Client: Which surface of the target does this minibinder cover?
The target, a DUF86 domain-containing protein from Mycobacteriales: MMTIDAGRRASSYKPATLDKFLAAPIIQDAVCMRLQEMGENLSKIRRNFPDYFQRVHSGSWNKLIGLRNIISHGYGEVDMEIVWEILEEHLDALITELEKLVAD
The starting binder: SLSEEEKLLLAAKEIAEAAQRAAKRGASKERIKRYAAQYAAILSADDDEEYVYDYYGYGYTPSKASLVDKVLEKLFAGYSLSDDPKELAKQLQ

Modelled complex:
């Protein structure tokens, strides 16, 4: 539930274009905070429930976990174009996957 | 399921595309290296292998660490990396 909520908030912050995202440090910070929260929660699932993780995870799960790792290690060095790619290509699919898992 | 070779070739293609995006933005060689390393670290989260951490603390599997170096070597030498997995494998040998 909290992971889905963080994802929905990050998706709601997304501006219309990459150029608007790159020009908006406050939005960048808010998105990265939520994605880091998501990645940390997914990482806890991988660590604590490895058999479950193997059954349900996707490449989107792994990209969120990987993004959390680079954010926590050195946020000031993170390239925001990588963050944008995850917003564009992975976030909504991941939210849908998580919503399906909870609905069961 | 994908073989280990297929997984490495897909990762090489993603890293090369990421490096080329940074180059198109006019990024310095140092920024391109950092961008590629960050992307490789993200891709390494798919593996259950032990990680190697670089100076910035970005972790990736040993195979992906070698892959970053090979991709950047070819890119800085002026090669255009192929979209065809077989041709890309030859380019990165």
């Amino acid at each position: 539930m909290m992971t889905i909520d963080a994802g929905r908030r990050a998706s709601s912050y997304k501006p219309a274009t990459l150029d608007k995202f790159l020009a908006a440090p406050i939005i960048q910070d808010a998105v990265c905070m939520r994605l880091q929260e998501m990645g940390e929660n997914l990482s806890k699932i991988r660590r604590n429930f490895p058999d479950y993780f193997q059954r349900v995870h996707s490449g989107s799960w792994n990209k969120l976990i990987g993004l959390r790792n680079i954010i926590s290690h050195g946020y000031g060095e993170v390239d925001m174009e990588i963050v944008w790619e995850i917003l564009e290509e992975h976030l909504d699919a991941l939210i849908t996957e998580l919503e399906k898992l909870v609905a069961d | 399921s994908l073989s280990e070779e297929e997984k490495l070739l897909l990762a090489a293609k993603e890293i090369a595309e990421a490096a080329q995006r940074a180059a198109k933005r006019g990024a310095s060689k140092e920024r391109i290296k950092r961008y590629a390393a960050q992307y490789a670290a993200i891709l390494s989260a798919d593996d259950d292998e032990e990680y190697v951490y670089d100076y910035y603390g970005y972790g990736y599997t040993p195979s992906k660490a070698s892959l970053v170096d090979k991709v950047l070597e070819k890119l800085f030498a002026g090669y255009s990396l192929s979209d065809d997995p077989k041709e890309l494998a030859k380019q990165l040998q």

Consultant: A mostly helical patch, where target L67, I70 and I82 form a hydrophobic centre, bordered by K63 and the acidic E77, D79, E81 and E85. The binder's second helix covers the centre, while its first reaches the charged rim. All structures and binding changes here come from a model's assessment of each variant's interface, not from measurement.

Client: What comes of I42->L, A45->D and G59->D in the binder?

Consultant: Predicted affinity holds about level, so the start remains the incumbent, our best design so far. Leucine keeps the central contacts and adds target I82, but D45 lets go of target R46 and N62, and D59 only grazes target H73. The pose shifts, and binder R34 loses its salt bridge. Gains and losses may cancel.

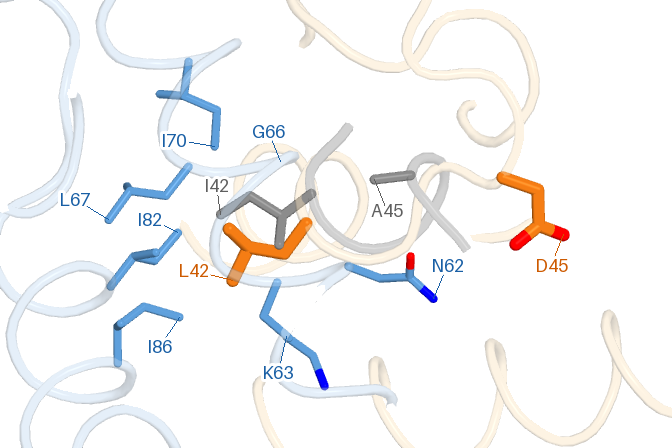
I42->L and A45->D near target N62, I70 and I82, with old side chains gray, new ones orange and target residues blue. Each close-up shows one of several predicted models, with close polar atoms joined by dashes; some don't hold up in repeat predictions, and the text doesn't count them.

Client: And Y39->Q, in the second helix?

Consultant: It is predicted to diminish binding. The tyrosine rests against target I82 and hydrogen-bonds to E85. Losing that pairing may be the cost, though the mutant cannot be placed reliably.

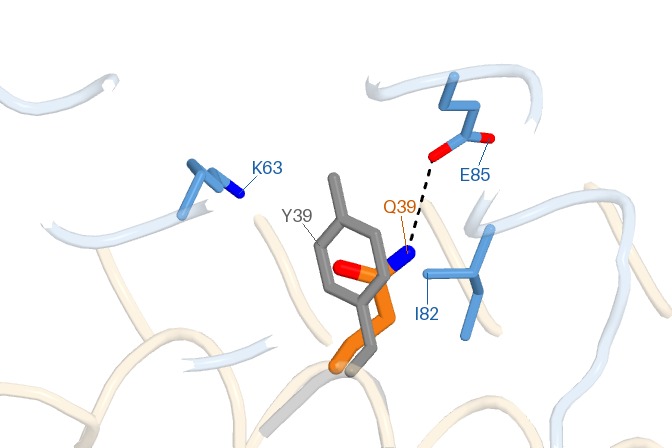
Y39->Q beside target K63, I82 and E85.

Client: How about R21->H, L43->W and G57->L together?

Consultant: The modelled interaction gets weaker. Binder R21 forms a salt bridge with target E85, which a shorter, mostly neutral histidine would struggle to keep. The other two positions only skim the target. With the mutant's pose uncertain, no single substitution takes the blame.

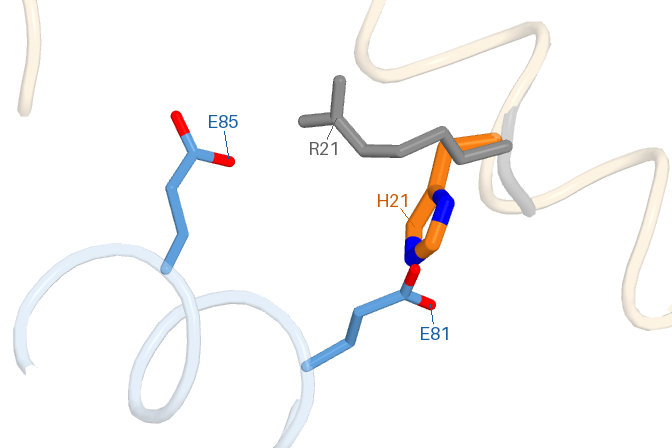
R21->H near target E81 and E85, overlaid on the incumbent's pose.

Client: What does Y35->A do in the second helix?

Consultant: Predicted affinity rises sharply, and this mutant becomes the incumbent. Tyrosine lies against target D79, E81 and I82, whereas alanine just brushes D79 and I82. Binder R31 also loses its salt bridge to target D79. Lost contacts do not explain a gain, but perhaps the bulky ring hinders the helix from seating.

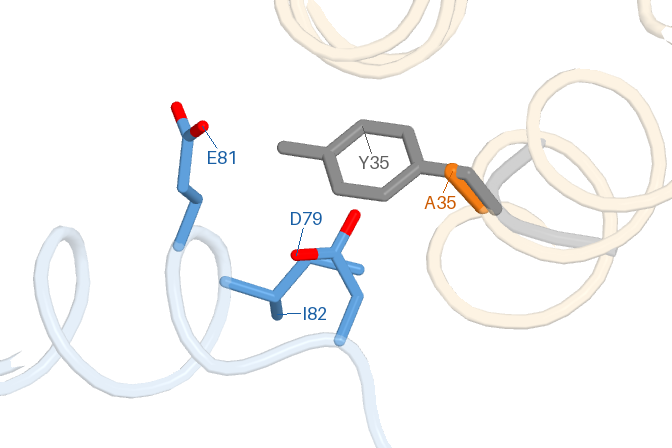
Y35->A beside target D79, E81 and I82.

Client: Suppose we add L8->F, I42->L and P62->S?

Consultant: Predicted affinity falls steeply. Binder positions 8 and 62 make no lasting target contact before or after, and L42 meets the same residues as isoleucine, although binder Y58 leaves target I70. The contacts explain little of so large a drop.

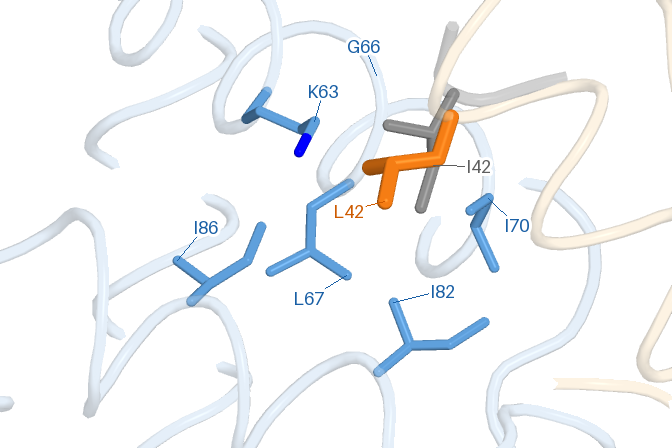
I42->L among target K63, G66, L67 and I70.

Client: What about Q38->S, midway along the second helix?

Consultant: The modelled interaction gets much weaker. Glutamine nestles against target I70 and V78 while hydrogen-bonding to the backbone of E77 and D79. Serine is probably too short to do both jobs, and no dependable pose emerges.

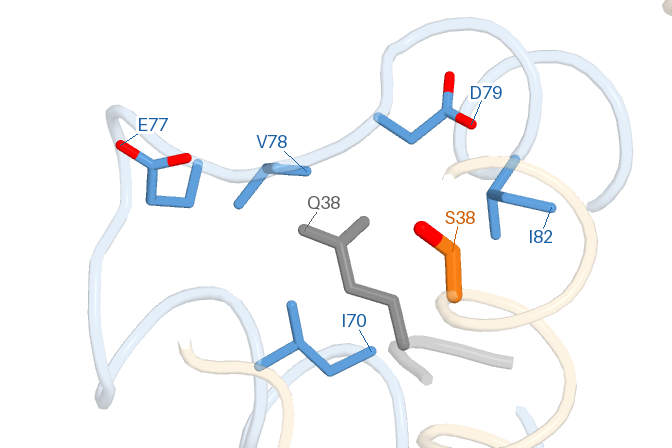
Q38->S with target I70, E77, V78 and D79.

Client: And R34->N, a turn earlier?

Consultant: That is predicted to diminish binding greatly. Arginine lies along target E77 and pairs with its charge, while asparagine offers only a hydrogen bond to its backbone. The loss could reflect reach, charge or both.

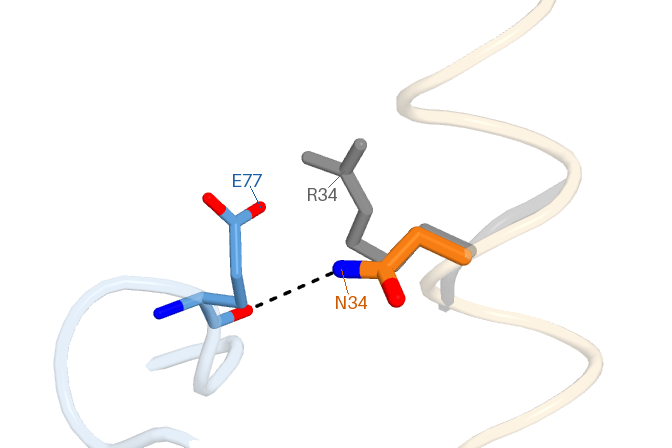
R34->N next to target E77.

Client: How does the mutant with I42->Q, A45->Q and Y58->S fare?

Consultant: Its predicted affinity falls a long way, and its placement is uncertain. In the incumbent, I42 covers target K63, G66, L67 and I70, the backbone of A45 bonds to target R46, and Y58 leans on target I70 and H73. Polar replacements plausibly spoil the hydrophobic fit, but their effects cannot be separated.

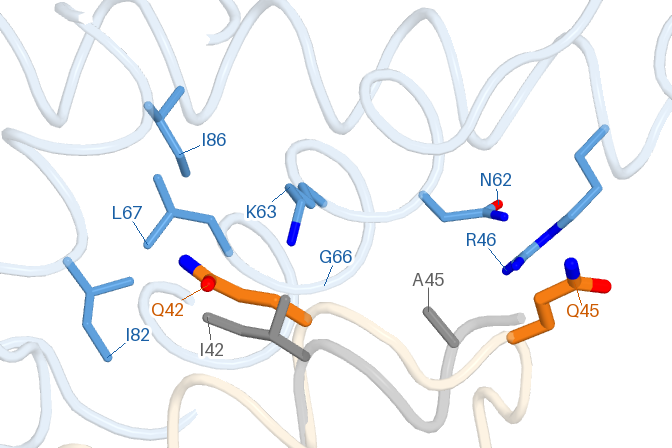
I42->Q and A45->Q near target R46, N62, K63 and L67.

Client: What happens with Q38->W?

Consultant: The modelled interaction becomes far weaker, with no trustworthy pose. Tryptophan probably cannot reproduce glutamine's bonds to the target backbone at E77 and D79. Since both a smaller and a larger residue lose, the site seems to need that particular length and amide.

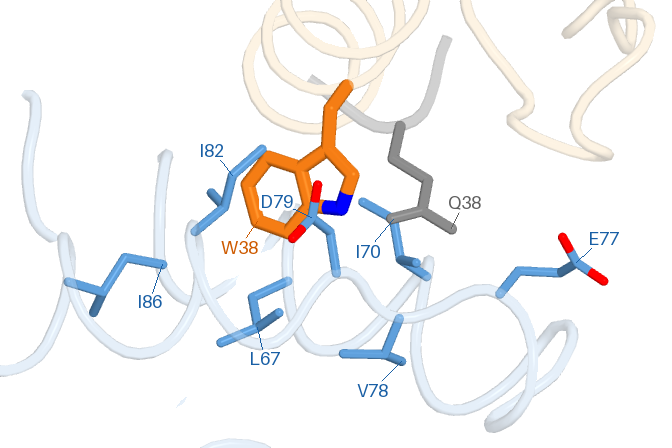
Q38->W amid target I70, E77, V78 and D79.

Client: And D46->G, at the end of the second helix?

Consultant: This substitution is predicted to boost binding and joins Y35->A in the incumbent. Aspartate sits against target N62; glycine hardly reaches it, and binder A45 now meets target I65. Removing the side chain may let the helix end settle closer.

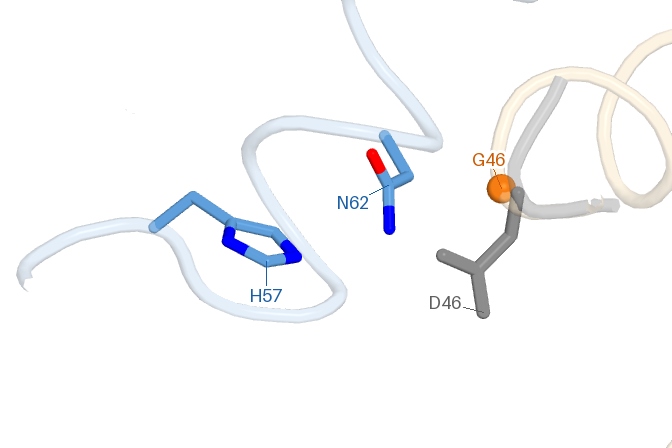
D46->G near target H57 and N62.

Client: What about E14->I, in the first helix?

Consultant: Predicted affinity falls heavily. Glutamate forms a salt bridge with target K63, while isoleucine finds no steady partner. Binder Y39, A45 and Y58 lose contacts too, though Q38 gains target I82. The bridge apparently outweighs any repulsion between glutamate and nearby target E85.

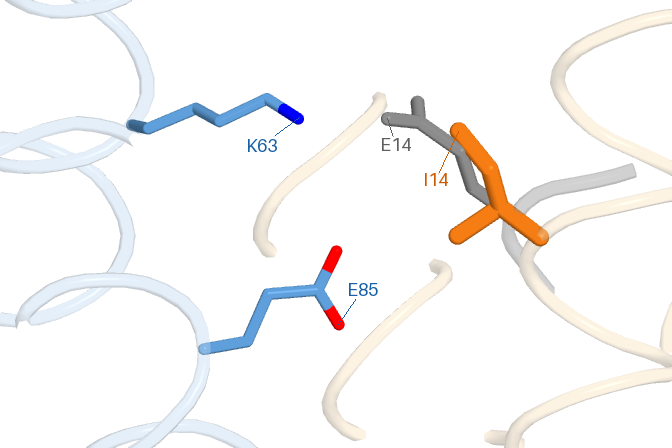
E14->I with target K63 and E85.

Client: How does A35->L compare?

Consultant: It makes the modelled interaction much weaker. Leucine presses on target D79 and I82 more fully than alanine, and other contacts appear, but binder Y39 loses its hydrogen bond to target K63. Together with the tyrosine result, this suggests that bulk here disturbs the wider fit.

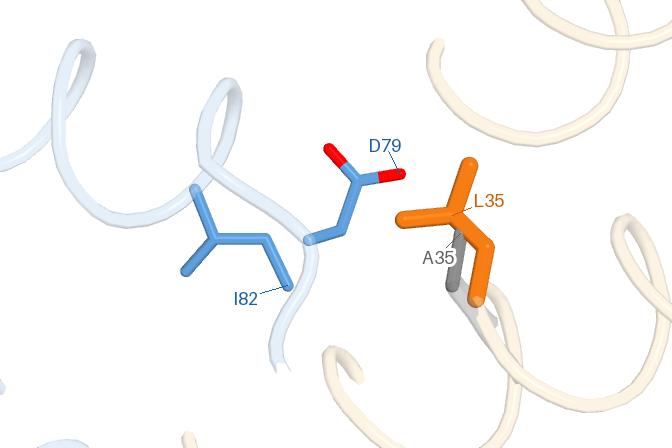
A35->L beside target D79 and I82.

Client: And R21->K, R34->M and Y39->V in combination?

Consultant: The modelled interaction gets stronger, and all three enter the incumbent. Lysine keeps the salt bridge to target E85 and also lies against E81. Methionine stays against target E77 without a charge, hinting that asparagine's problem is reach. Valine retains target I82 but gives up tyrosine's hydrogen bonds to K63 and E85. Binder E14 also no longer sits close to the like-charged target E85. Credit belongs to the set.

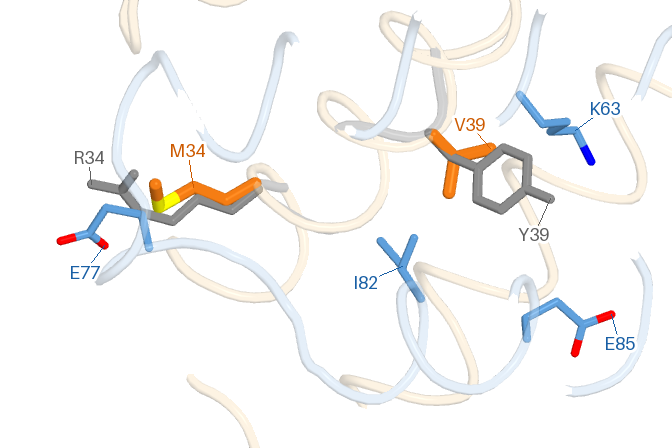
Y39->V and R34->M with target K63, E77, I82 and E85.

Client: What if K21->R restores the arginine?

Consultant: Predicted affinity is essentially unchanged, so lysine stays. Arginine keeps the same contacts and adds a salt bridge to target E81. Either long, positive side chain seems to suit this acidic edge.

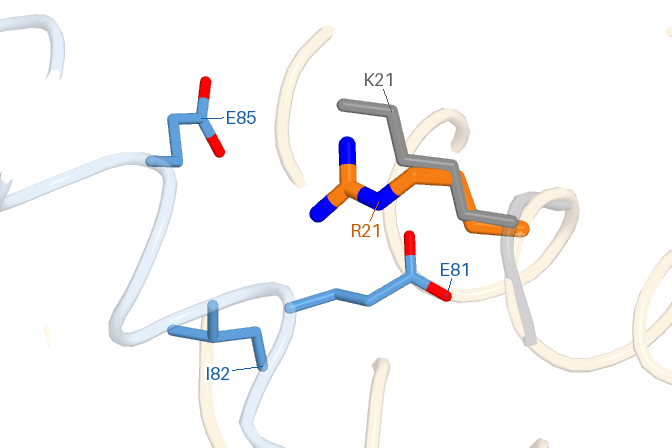
K21->R near target E81 and E85.

Client: What do E14->W, Q38->W and A41->V do together?

Consultant: They are predicted to diminish binding severely, and the pose is unresolved. The mutant removes both the charged partner of target K63 and the glutamine that grips the target backbone, each costly to replace alone. Binder A41 only grazes target I70, and valine's share is unknown.

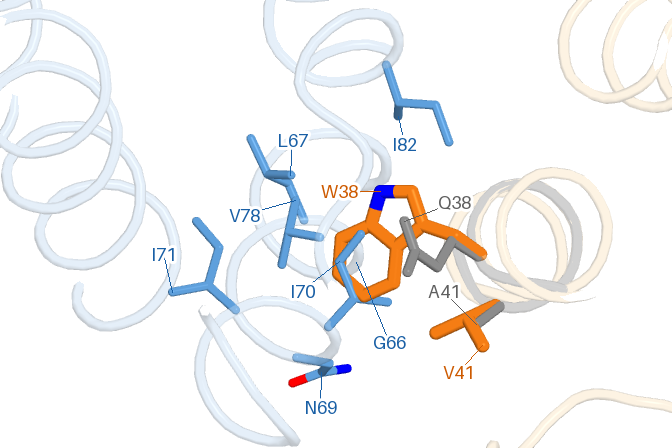
Q38->W and A41->V near target L67, I70 and V78, overlaid on the incumbent's pose.

Client: And V39->Q?

Consultant: The modelled interaction stays about as strong, so valine remains. Glutamine trades contact with target I82 for a hydrogen bond to E85, while binder K21 loses its bridge to that glutamate and binder E14 comes close to it. Glutamine trails tyrosine in the starting design yet matches valine here, so its effect may depend on the surrounding residues.

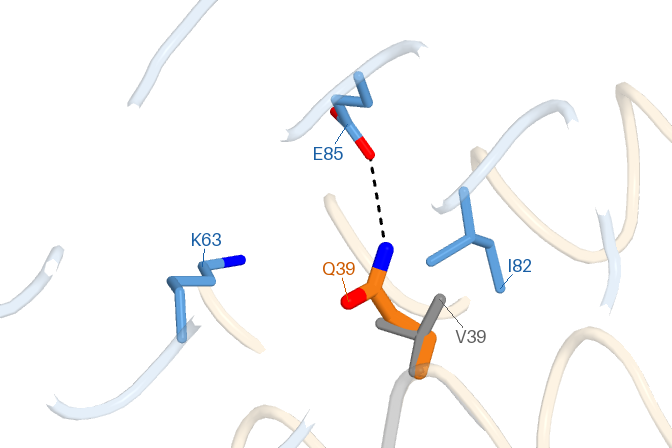
V39->Q beside target K63, I82 and E85.

Client: Which design comes out best, and what does this target want?

Consultant: The best carries R21->K, R34->M, Y35->A, Y39->V and D46->G, with a confidently modelled interface and predicted binding far stronger than the start's.
Its sequence: SLSEEEKLLLAAKEIAEAAQKAAKRGASKERIKMAAAQVAAILSAGDDEEYVYDYYGYGYTPSKASLVDKVLEKLFAGYSLSDDPKELAKQLQ

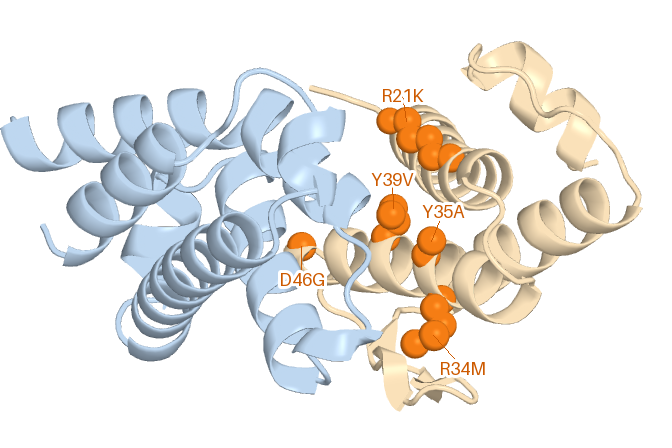
The final complex, with the target pale blue, the binder pale orange and side chains that differ from the start as orange spheres.

Consultant: The predictions favor a binder with glutamine at 38, bonding to the target backbone at E77 and D79, and hydrophobic cover around it: I42 and Y58 over target I70, and A18 and V39 against target I82, though position 39 has some latitude. At the rim, they favor an acid at 14 for target K63, lysine or arginine at 21 for target E85, and a long side chain at 34 along target E77. Binder R25 and R31 also pair with the acidic edge, but no mutant tests them.

Small residues do best at 35 and 46, with alanine and glycine preferred. The predictions argue against bulk at 35, a short side chain at 34, replacing Q38 or removing the charge at 14. They also caution against judging a substitution by added contacts alone.